The binder in this run, a nanobody, covered a helical surface where exposed isoleucine and leucine side chains lay among glutamines and charged residues. That surface belongs to the direct IAP-binding protein with low pI from the snail Pomacea canaliculata, and the sequence used may be just one domain of it. Every structure and binding outcome here was computed, and none was measured.

Target: MLLNNFWMQEPDPNTLSQEYLLRSVSSQTADAVTAMLSQAARALIEAEEKYRKALTILTDLTEQHMSVLGNEEEENIVWDIILQARYQLDVLNRKRKDLEILFSCVQKLADASAEVAFLAGTEFLSTSMGERMHNAQRHVESARAETERAEEILRETQAINVKITTEHAEKQKSECVYTDTDLEENVNKSAS

Starting nanobody: QVQLVESVGGLVQPGDSLRLSCAASGPTFRYYFMAWFRQVPGKEREFVSHIIGKTITDYADSVEGRFTISRDSAKRTVYLQMNTLAPEDTAAYYCAATRSIAALLGEPDGFESWGQGTLVTVSS

Folding the sequences together gives this model.
């Protein structure tokens, strides 16, 4: 294949040469891989968004749990909802991770397709694919950064919840010890 | 199973406000997650807002800042306060209920109970 002659004296489309067929197939492959890259990136970004929404719901529920401490009925209601949200978070996280793997595989396919396009003499197409890969990666990285911030907020909220819940339990235990009721201290008092 | 009945909608001018209500009946209303959806004829039903418990709310980007969802457990009623209405808000509005967080996260087919729908028209 004469690389510098492609645009000046292009072969007759009805002439089946190995150079023409390889270039044609390479171009079709690049188009298909580019579409696959776009769709994989969109799917992953969508999965990141759903996962972030679940993180936000769980963060809000964790705050609500702290606001209802001492009311056993309300605590149980909020806790049941928290458990459901944690389950959904796990489901969404697994889907997100599967799509990360898919996106990584498609990026490798795009790299290989770009190299083939370069070697087949379609250097413009190889450069175009590189720009598409860079843009897709940038958008995915942006979505991941937003997810990481939401995860950090949830972790901080959960840490506060553990601290407040522990302090509440210690206060209840101290109040029980100080009250003159039918607890273990009252058993000793009755026996005297 | 919760049964849902929306208030009557209406015809309003751009910039007007309208409040929809959704009366719920049946056991365990307290444990249902409530949502509003809307549908323009010939298009798919779209999410508008949801509420979990009393205070955990979410809104579609197109209505955030203009619409407010609220809940009155004593009256077993969910409200949608719609302010600054525009012609693009014209749709049939539906109240929906589910026990599923998955439904709230983008699976509207997971909503168990639906109201009959009420038409809101904003003149152009």
């Amino acid at each position: 294949m004469l690389l510098n002659n492609f645009w000046m004296q292009e072969p007759d489309p009805n002439t089946l040469s190995q150079e023409y067929l390889l270039r044609s197939v390479s171009s079709q492959t690049a188009d298909a891989v580019t579409a696959m890259l776009s769709q994989a990136a969109r799917a992953l970004i969508e999965a990141e968004e759903k996962y972030r929404k679940a993180l936000t719901i769980l963060t809000d529920l964790t705050e609500q749990h702290m606001s209802v401490l001492g009311n056993e009925e309300e605590e149980n209601i909020v806790w049941d909802i928290i458990l459901q949200a944690r389950y959904q978070l796990d489901v969404l996280n697994r889907k997100r991770k599967d799509l990360e793997i898919l996106f990584s595989c498609v990026q490798k396919l795009a790299d290989a397709s770009a190299e083939v396009a370069f070697l087949a003499g379609t250097e413009f197409l190889s450069t175009s694919m590189g720009e598409r890969m860079h843009n897709a990666q940038r958008h995915v990285e942006s979505a991941r950064a937003e997810t990481e911030r939401a995860e950090e907020i949830l972790r901080e909220t959960q840490a506060i919840n553990v601290k407040i819940t522990t302090e509440h339990a210690e206060k209840q235990k101290s109040e029980c010890v100080y009250t003159d009721t039918d607890l273990e201290e009252n058993v000793n008092k009755s026996a005297s | 199973q919760v049964q849902l009945v929306e208030s009557v909608g209406g015809l309003v001018q751009p910039g007007d406000s309208l409040r929809l209500s959704c009366a719920a009946s049946g056991p365990t209303f307290r444990y249902y997650f409530m949502a509003w959806f809307r549908q323009v004829p010939g298009k798919e039903r779209e999410f508008v807002s949801h509420i979990i418990g009393k205070t955990i709310t979410d809104y579609a980007d197109s209505v955030e800042g203009r619409f407010t969802i609220s809940r009155d457990s004593a009256k077993r009623t969910v409200y949608l306060q719609m302010n600054t209405l525009a012609p693009e808000d014209t749709a049939a509005y539906y109240c929906a209920a589910t026990r599923s967080i998955a439904a709230l996260l983008g699976e509207p087919d997971g909503f168990e109970s639906w109201g009959q729908g009420t038409l809101v028209t904003v003149s152009s």

Numbering runs sequentially along each chain, without an antibody scheme, and substitutions are always in the binder. At the start, CDR1 lay against target E74, I77 and I81, CDR2 covered the stretch from target K53 to L61, and CDR3 centered on target Q84 and Q88. A script chose the substitutions, and each step was compared with the parent sequence, the best design up to that point.

## Step 1: R30S, Y31S, E107R

Binder R30 formed a salt bridge with target E74, Y31 rested against target I77, and E107 had no stable partner. The predicted effect of these substitutions was much weaker binding. The variant could not be placed reliably and was dropped. Serine is probably too short to replace either CDR1 contact, though the charge reversal at 107 may also have mattered.

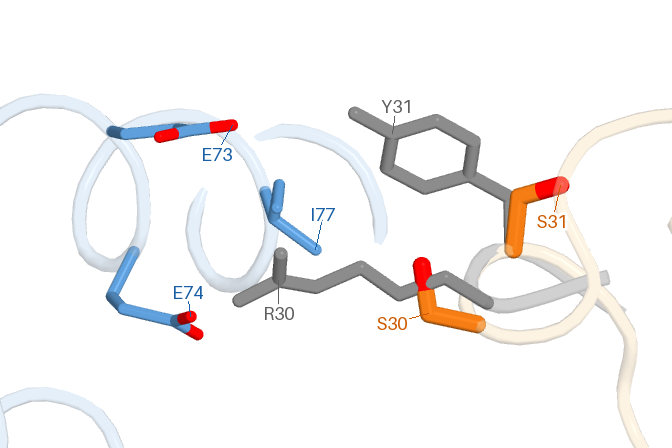
R30S and Y31S laid onto the earlier pose near target E73, E74 and I77, with old side chains gray, new ones orange and target residues blue. Throughout, dashed lines are the polar contacts of just the one model drawn; the text goes by what most predictions agree on, which may be fewer bonds.

## Step 2: R30L, Y31N, F33V

The same CDR1 pair changed along with F33, whose ring lay against target I81. The predicted outcome was a less stable complex. No dependable pose emerged, and the parent sequence stayed. Losing a charge and both aromatic rings plausibly left CDR1 little to hold with.

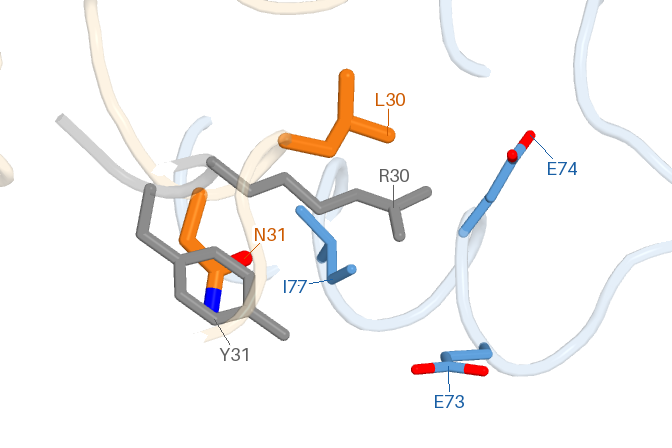
R30L and Y31N near target E73, E74 and I77.

## Step 3: F33Y, I56P, S100D

Binder F33 touched target I81, I56 lay across target D60 and L61, and S100 grazed target Q84. Here the substitutions lowered predicted binding and were not kept. The placement was again uncertain, so I can only suspect that proline distorted CDR2 or that the added polar groups were costly to bury.

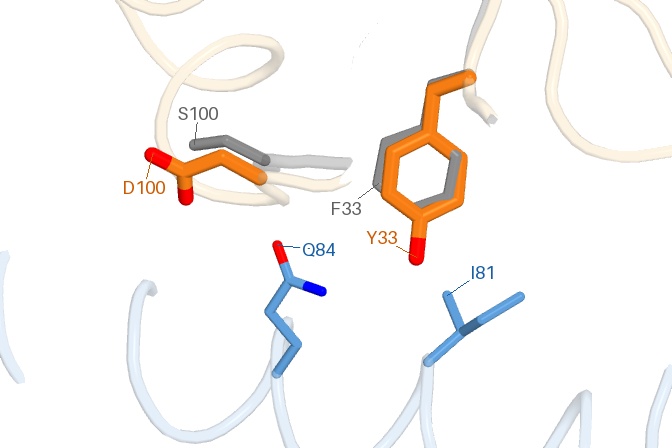
F33Y and S100D laid onto the earlier pose beside target I81 and Q84.

## Step 4: I52S, S100G, A102I

Binder I52 sat against target I57, A102 met target Q88, and S100 was marginal. Binding was expected to weaken, so the parent sequence stood. The model found no convincing arrangement, but serine would give up an isoleucine-to-isoleucine contact, and the CDR3 changes could have reshaped that loop.

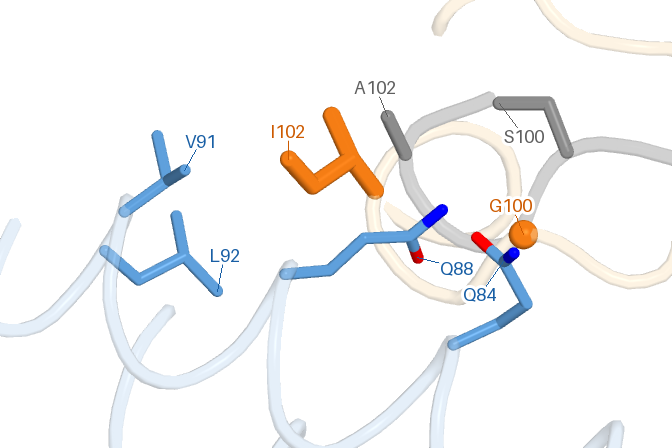
A102I and S100G near target Q84, Q88, V91 and L92.

## Step 5: T55D, I101L, A102P

Binder T55 had no regular contact. I101 lay against target I81, Q84 and Q88, with a backbone hydrogen bond to Q84, and A102 touched Q88. In the model, this set destabilized the complex and was discarded. Without a trustworthy pose, the contacts offered no explanation.

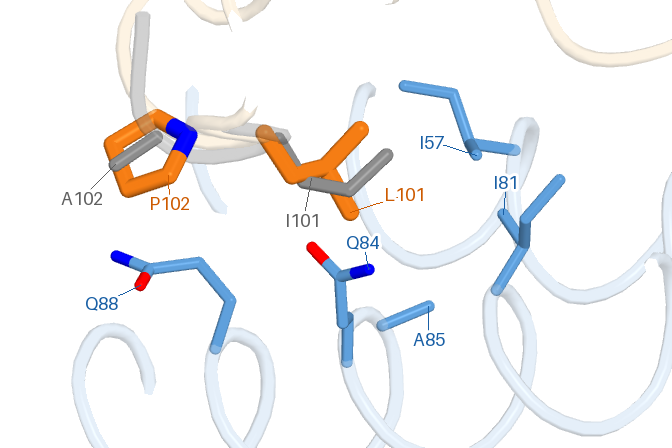
I101L and A102P among target I57, I81, Q84, A85 and Q88.

## Step 6: Y32H, G53L, A103V

None of these binder residues, one from each CDR, touched the target consistently. Here the substitutions raised predicted binding greatly, and the variant became the parent sequence.

H32 and L53 both settled against target I81, while V103 stayed free. Binder T55 gained a hydrogen bond to target Q64, and L105 reached target I57. The contacts of binder R30 and Y31 disappeared, as did a backbone hydrogen bond from R99 to target Q84. Enclosing the hydrophobic I81 probably outweighed those losses, though no single substitution can take the credit.

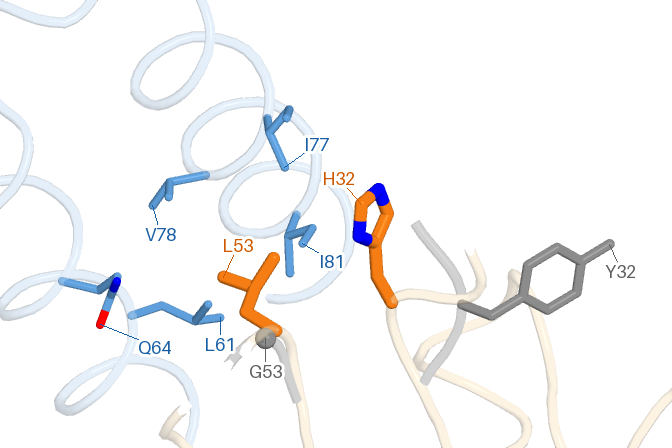
G53L and Y32H around target L61, Q64, I77, V78 and I81.

## Step 7: T55D, I101L, D109E

Binder T55 now bonded to target Q64, I101 lay against target Q84 and A85, and D109 was free. The modelled effect was far weaker binding, and the variant was rejected. The pose shifted: D55 lost Q64, L101 met target I57, A85 and Q88 without its backbone bond, and Y31 returned to the interface. Binder H32, F33 and L53 all left target I81, which probably explains the loss, though the trigger was unclear.

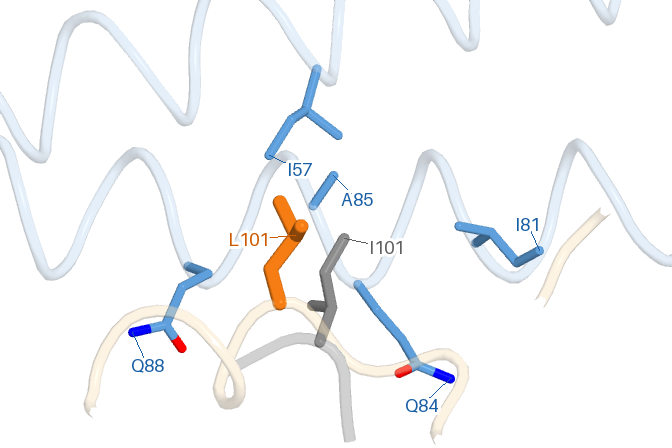
I101L among target I57, I81, Q84, A85 and Q88.

## Step 8: S100Y, I101Q, E107T

Binder I101 gripped target Q84 and A85, S100 skimmed Q84, and E107 had no partner. The computed outcome was a strongly destabilized complex, leaving the parent sequence in place. Y100 added little. Q101 kept the backbone bond and A85 but no longer nestled against Q84, and binder L105 lost target Q88. A polar amide may be a poor substitute for hydrocarbon at 101.

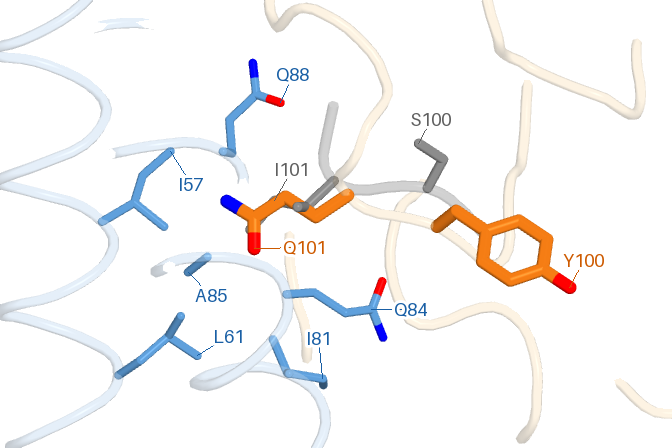
I101Q and S100Y near target I57, I81, Q84, A85 and Q88.

## Step 9: I101L, A102P, G106D

Binder I101 held target Q84 and A85, A102 touched target Q88, and G106 made no lasting contact. Here the substitutions raised predicted binding, and all three were carried forward.

L101 kept the existing contacts and added Q88. The backbones of P102 and V103 hydrogen-bonded to Q88, V103 met target V91 and L92, and D106 formed a salt bridge with target K50. Binder L105 largely withdrew. Proline may have stiffened the loop in a useful shape. However, I101L and A102P had also been in the unsuccessful step 5, so their value apparently depended on the surrounding sequence.

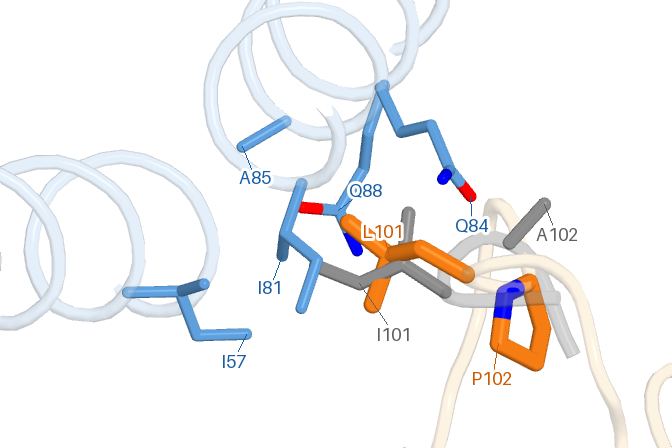
I101L and A102P beside target I57, I81, Q84, A85 and Q88.

## Step 10: T98S, S100V, G110A

Of these CDR3 residues, only S100 approached the target, brushing Q84. The predicted effect was weaker binding, and the parent sequence was retained. The new residues made no new contacts. Binder V103 leaned on target Q88, but the backbone bonds to Q88 and its contact with L101 were lost, suggesting an indirect change in loop shape.

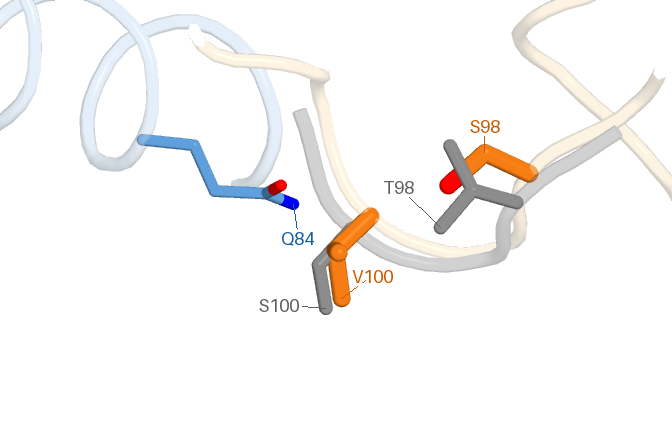
S100V and T98S with target Q84.

## Step 11: T55D, S100V, E112D

Binder T55 bonded to target Q64, S100 grazed target Q84, and E112 was free. The predicted outcome was an essentially unchanged complex, so nothing was adopted. D55 kept the hydrogen bond and V100 stayed marginal. With S100V tolerated here, T98S or G110A became the likelier cause of the loss in step 10.

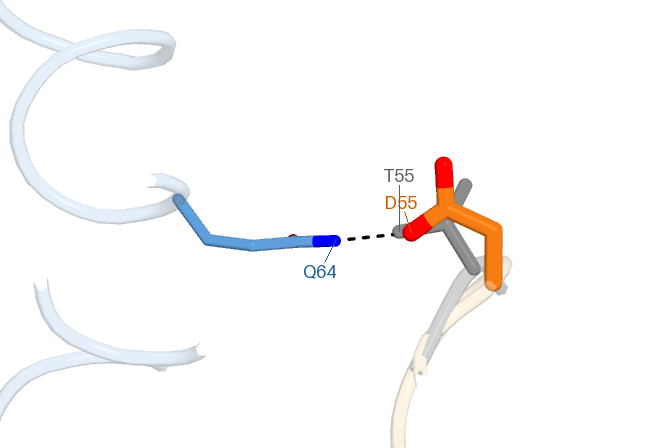
T55D beside target Q64.

## Step 12: F29Y, K54E, T55D

Binder F29 and K54 had no steady partners, while T55 bonded to target Q64. Here the substitutions kept predicted binding about level, and the parent sequence remained. Y29 and E54 stayed off the target, and D55 only brushed Q64, so that hydrogen bond was probably a minor contributor.

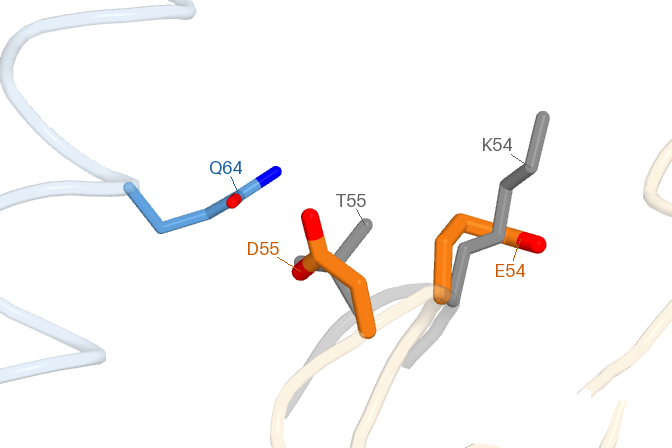
T55D and K54E with target Q64.

## Step 13: F33M, L53M, L105I

Binder F33 and L53 both pressed on target I81, and L105 lightly touched target I57 and Q88. Binding was expected to get weaker, and the set was not kept. M53 reached target V78 as well as I81, and I105 engaged I57 and Q88, but M33 lost contact. Binder L101, V103 and L104 let go of target Q88, L92 and K50, respectively, although V103 gained target Y87. Flexible methionine may not replace the flat ring at 33.

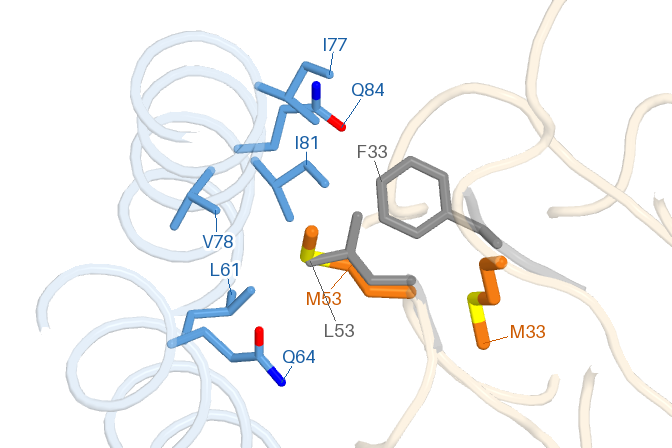
L53M and F33M near target L61, Q64, I77, V78, I81 and Q84.

## Step 14: L53P, D58Y, V103T

Binder L53 touched target I81, D58 formed a salt bridge with target K53, and V103 held target Q88, V91 and L92. The modelled outcome was severe destabilization, and the variant was dropped. It had no reliable pose. Each substitution threatened a different anchor, by shortening a side chain, removing a charge or putting a hydroxyl against hydrocarbon.

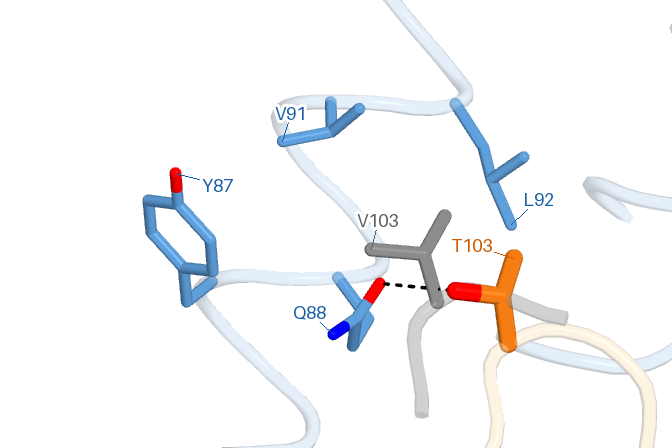
V103T beside target Y87, Q88, V91 and L92.

## Step 15: I52L, L53F, L105S

Binder I52 lay against target I57, L53 against target I81, and L105 was at the margin. Here the substitutions sharply lowered predicted binding and were rejected. L52 moved to target L61 and I81, F53 spread over target Q64, I77, V78 and I81, and binder K54 paired with target E74. Yet S105 touched nothing, F33 left I81, and the backbone bonds to target Q88 vanished. The broader CDR2 contact may have displaced the other loops.

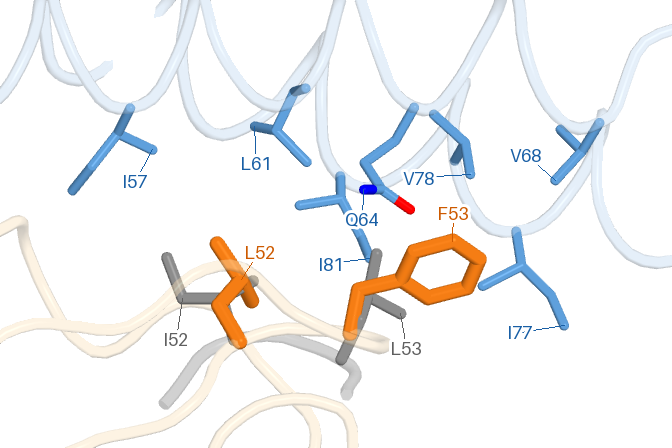
L53F and I52L among target I57, L61, Q64, I77, V78 and I81.

## Step 16: R30L, L101Y, L104W

Binder R30 no longer had a partner, L101 lay against target Q84, A85 and Q88, and L104 touched target K50. The computed effect was much weaker binding, so the parent sequence stayed. L30 remained free, Y101 added target I81, and W104 added target L92 and K95. Meanwhile P102 lost its bond to Q88 and V103 left target V91 and L92, as though the large rings had pushed the loop out of its seat.

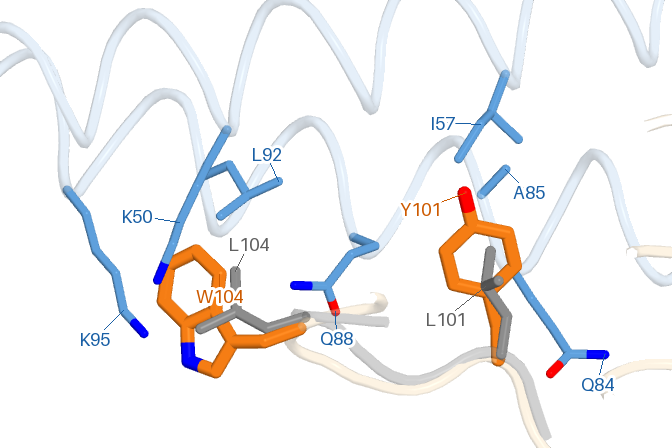
L101Y and L104W near target K50, Q84, A85, Q88, L92 and K95.

## Step 17: T55L, S100V, L101F

Binder T55 bonded to target Q64, S100 skimmed target Q84, and L101 occupied the site at Q84, A85 and Q88. The predicted outcome was a far less stable complex, and the variant was discarded. L55 could not keep the hydrogen bond, and V100 remained marginal. F101 added target I57, but the backbone bonds to Q88 and the V103 contact with target V91 went. As in step 16, an aromatic at 101 seemed too bulky for the neighboring contacts to survive.

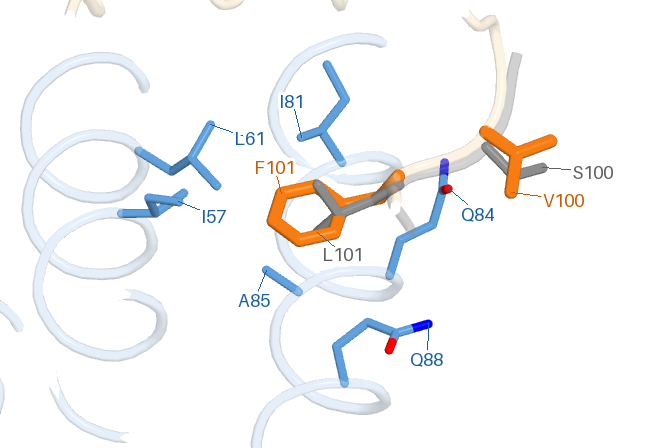
L101F and S100V near target I57, L61, I81, Q84, A85 and Q88.

## Step 18: L53E, I56G, D58L

Binder L53 covered target I81, I56 lay over target D60 and L61, and D58 paired with target K53. Here the substitutions cut predicted binding drastically and were not adopted. No credible pose was found. A charge beside I81, a deleted side chain and a broken salt bridge probably undid much of CDR2's hold.

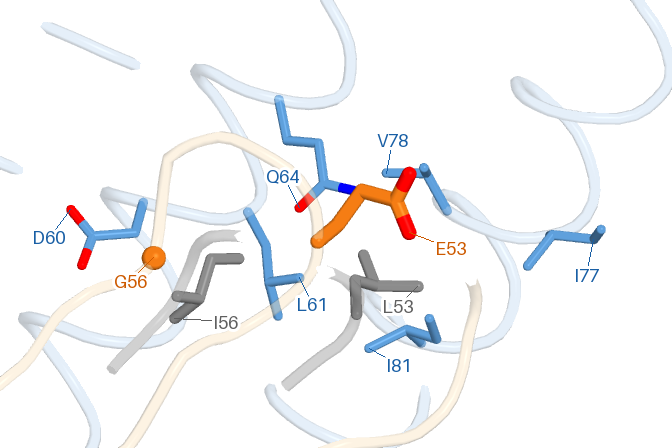
L53E and I56G near target D60, L61, Q64, I77, V78 and I81.

## The final design

The best design came from step 9 and carried Y32H, G53L, I101L, A102P, A103V and G106D. It was predicted to bind far better than the start, with moderate confidence in the modelled interface.

Final nanobody: QVQLVESVGGLVQPGDSLRLSCAASGPTFRYHFMAWFRQVPGKEREFVSHIILKTITDYADSVEGRFTISRDSAKRTVYLQMNTLAPEDTAAYYCAATRSLPVLLDEPDGFESWGQGTLVTVSS

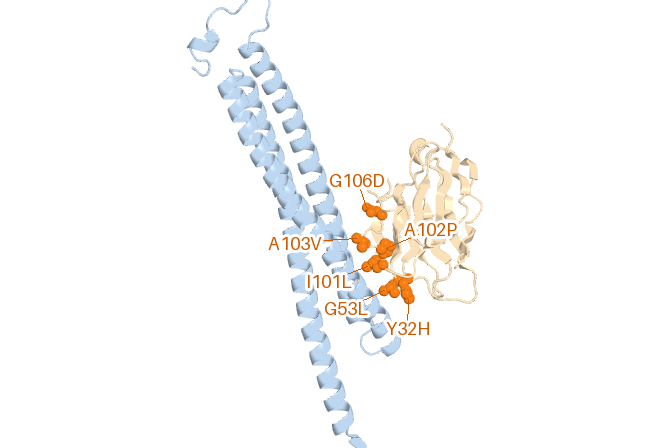
The whole final complex, with the target pale blue, the binder pale orange and the side chains that differ from the start as orange spheres.

The predictions favor a binder that surrounds target I81, here with H32, the ring of F33 and a medium-sized aliphatic residue at 53. In CDR2 they favor isoleucine at 52 against target I57, isoleucine at 56 over target D60 and L61, and an acid at 58 facing target K53. Position 55, near target Q64, tolerated either threonine or aspartate in the final background.

In CDR3 they favor leucine at 101, proline at 102 and valine at 103, with the backbone bonded to target Q84 and Q88 and the valine against target V91 and L92. Binder L104 and the acidic D106 complete the site at target K50.

Because substitutions always came in groups, the warnings are inferences. The predictions argue against aromatics at 53 or 101, glutamine at 101, proline or a charge at 53, and removing the ring at 33. Above all, they disfavor extra side-chain contact gained at the expense of the cluster around target I81 or the backbone bonds to target Q88.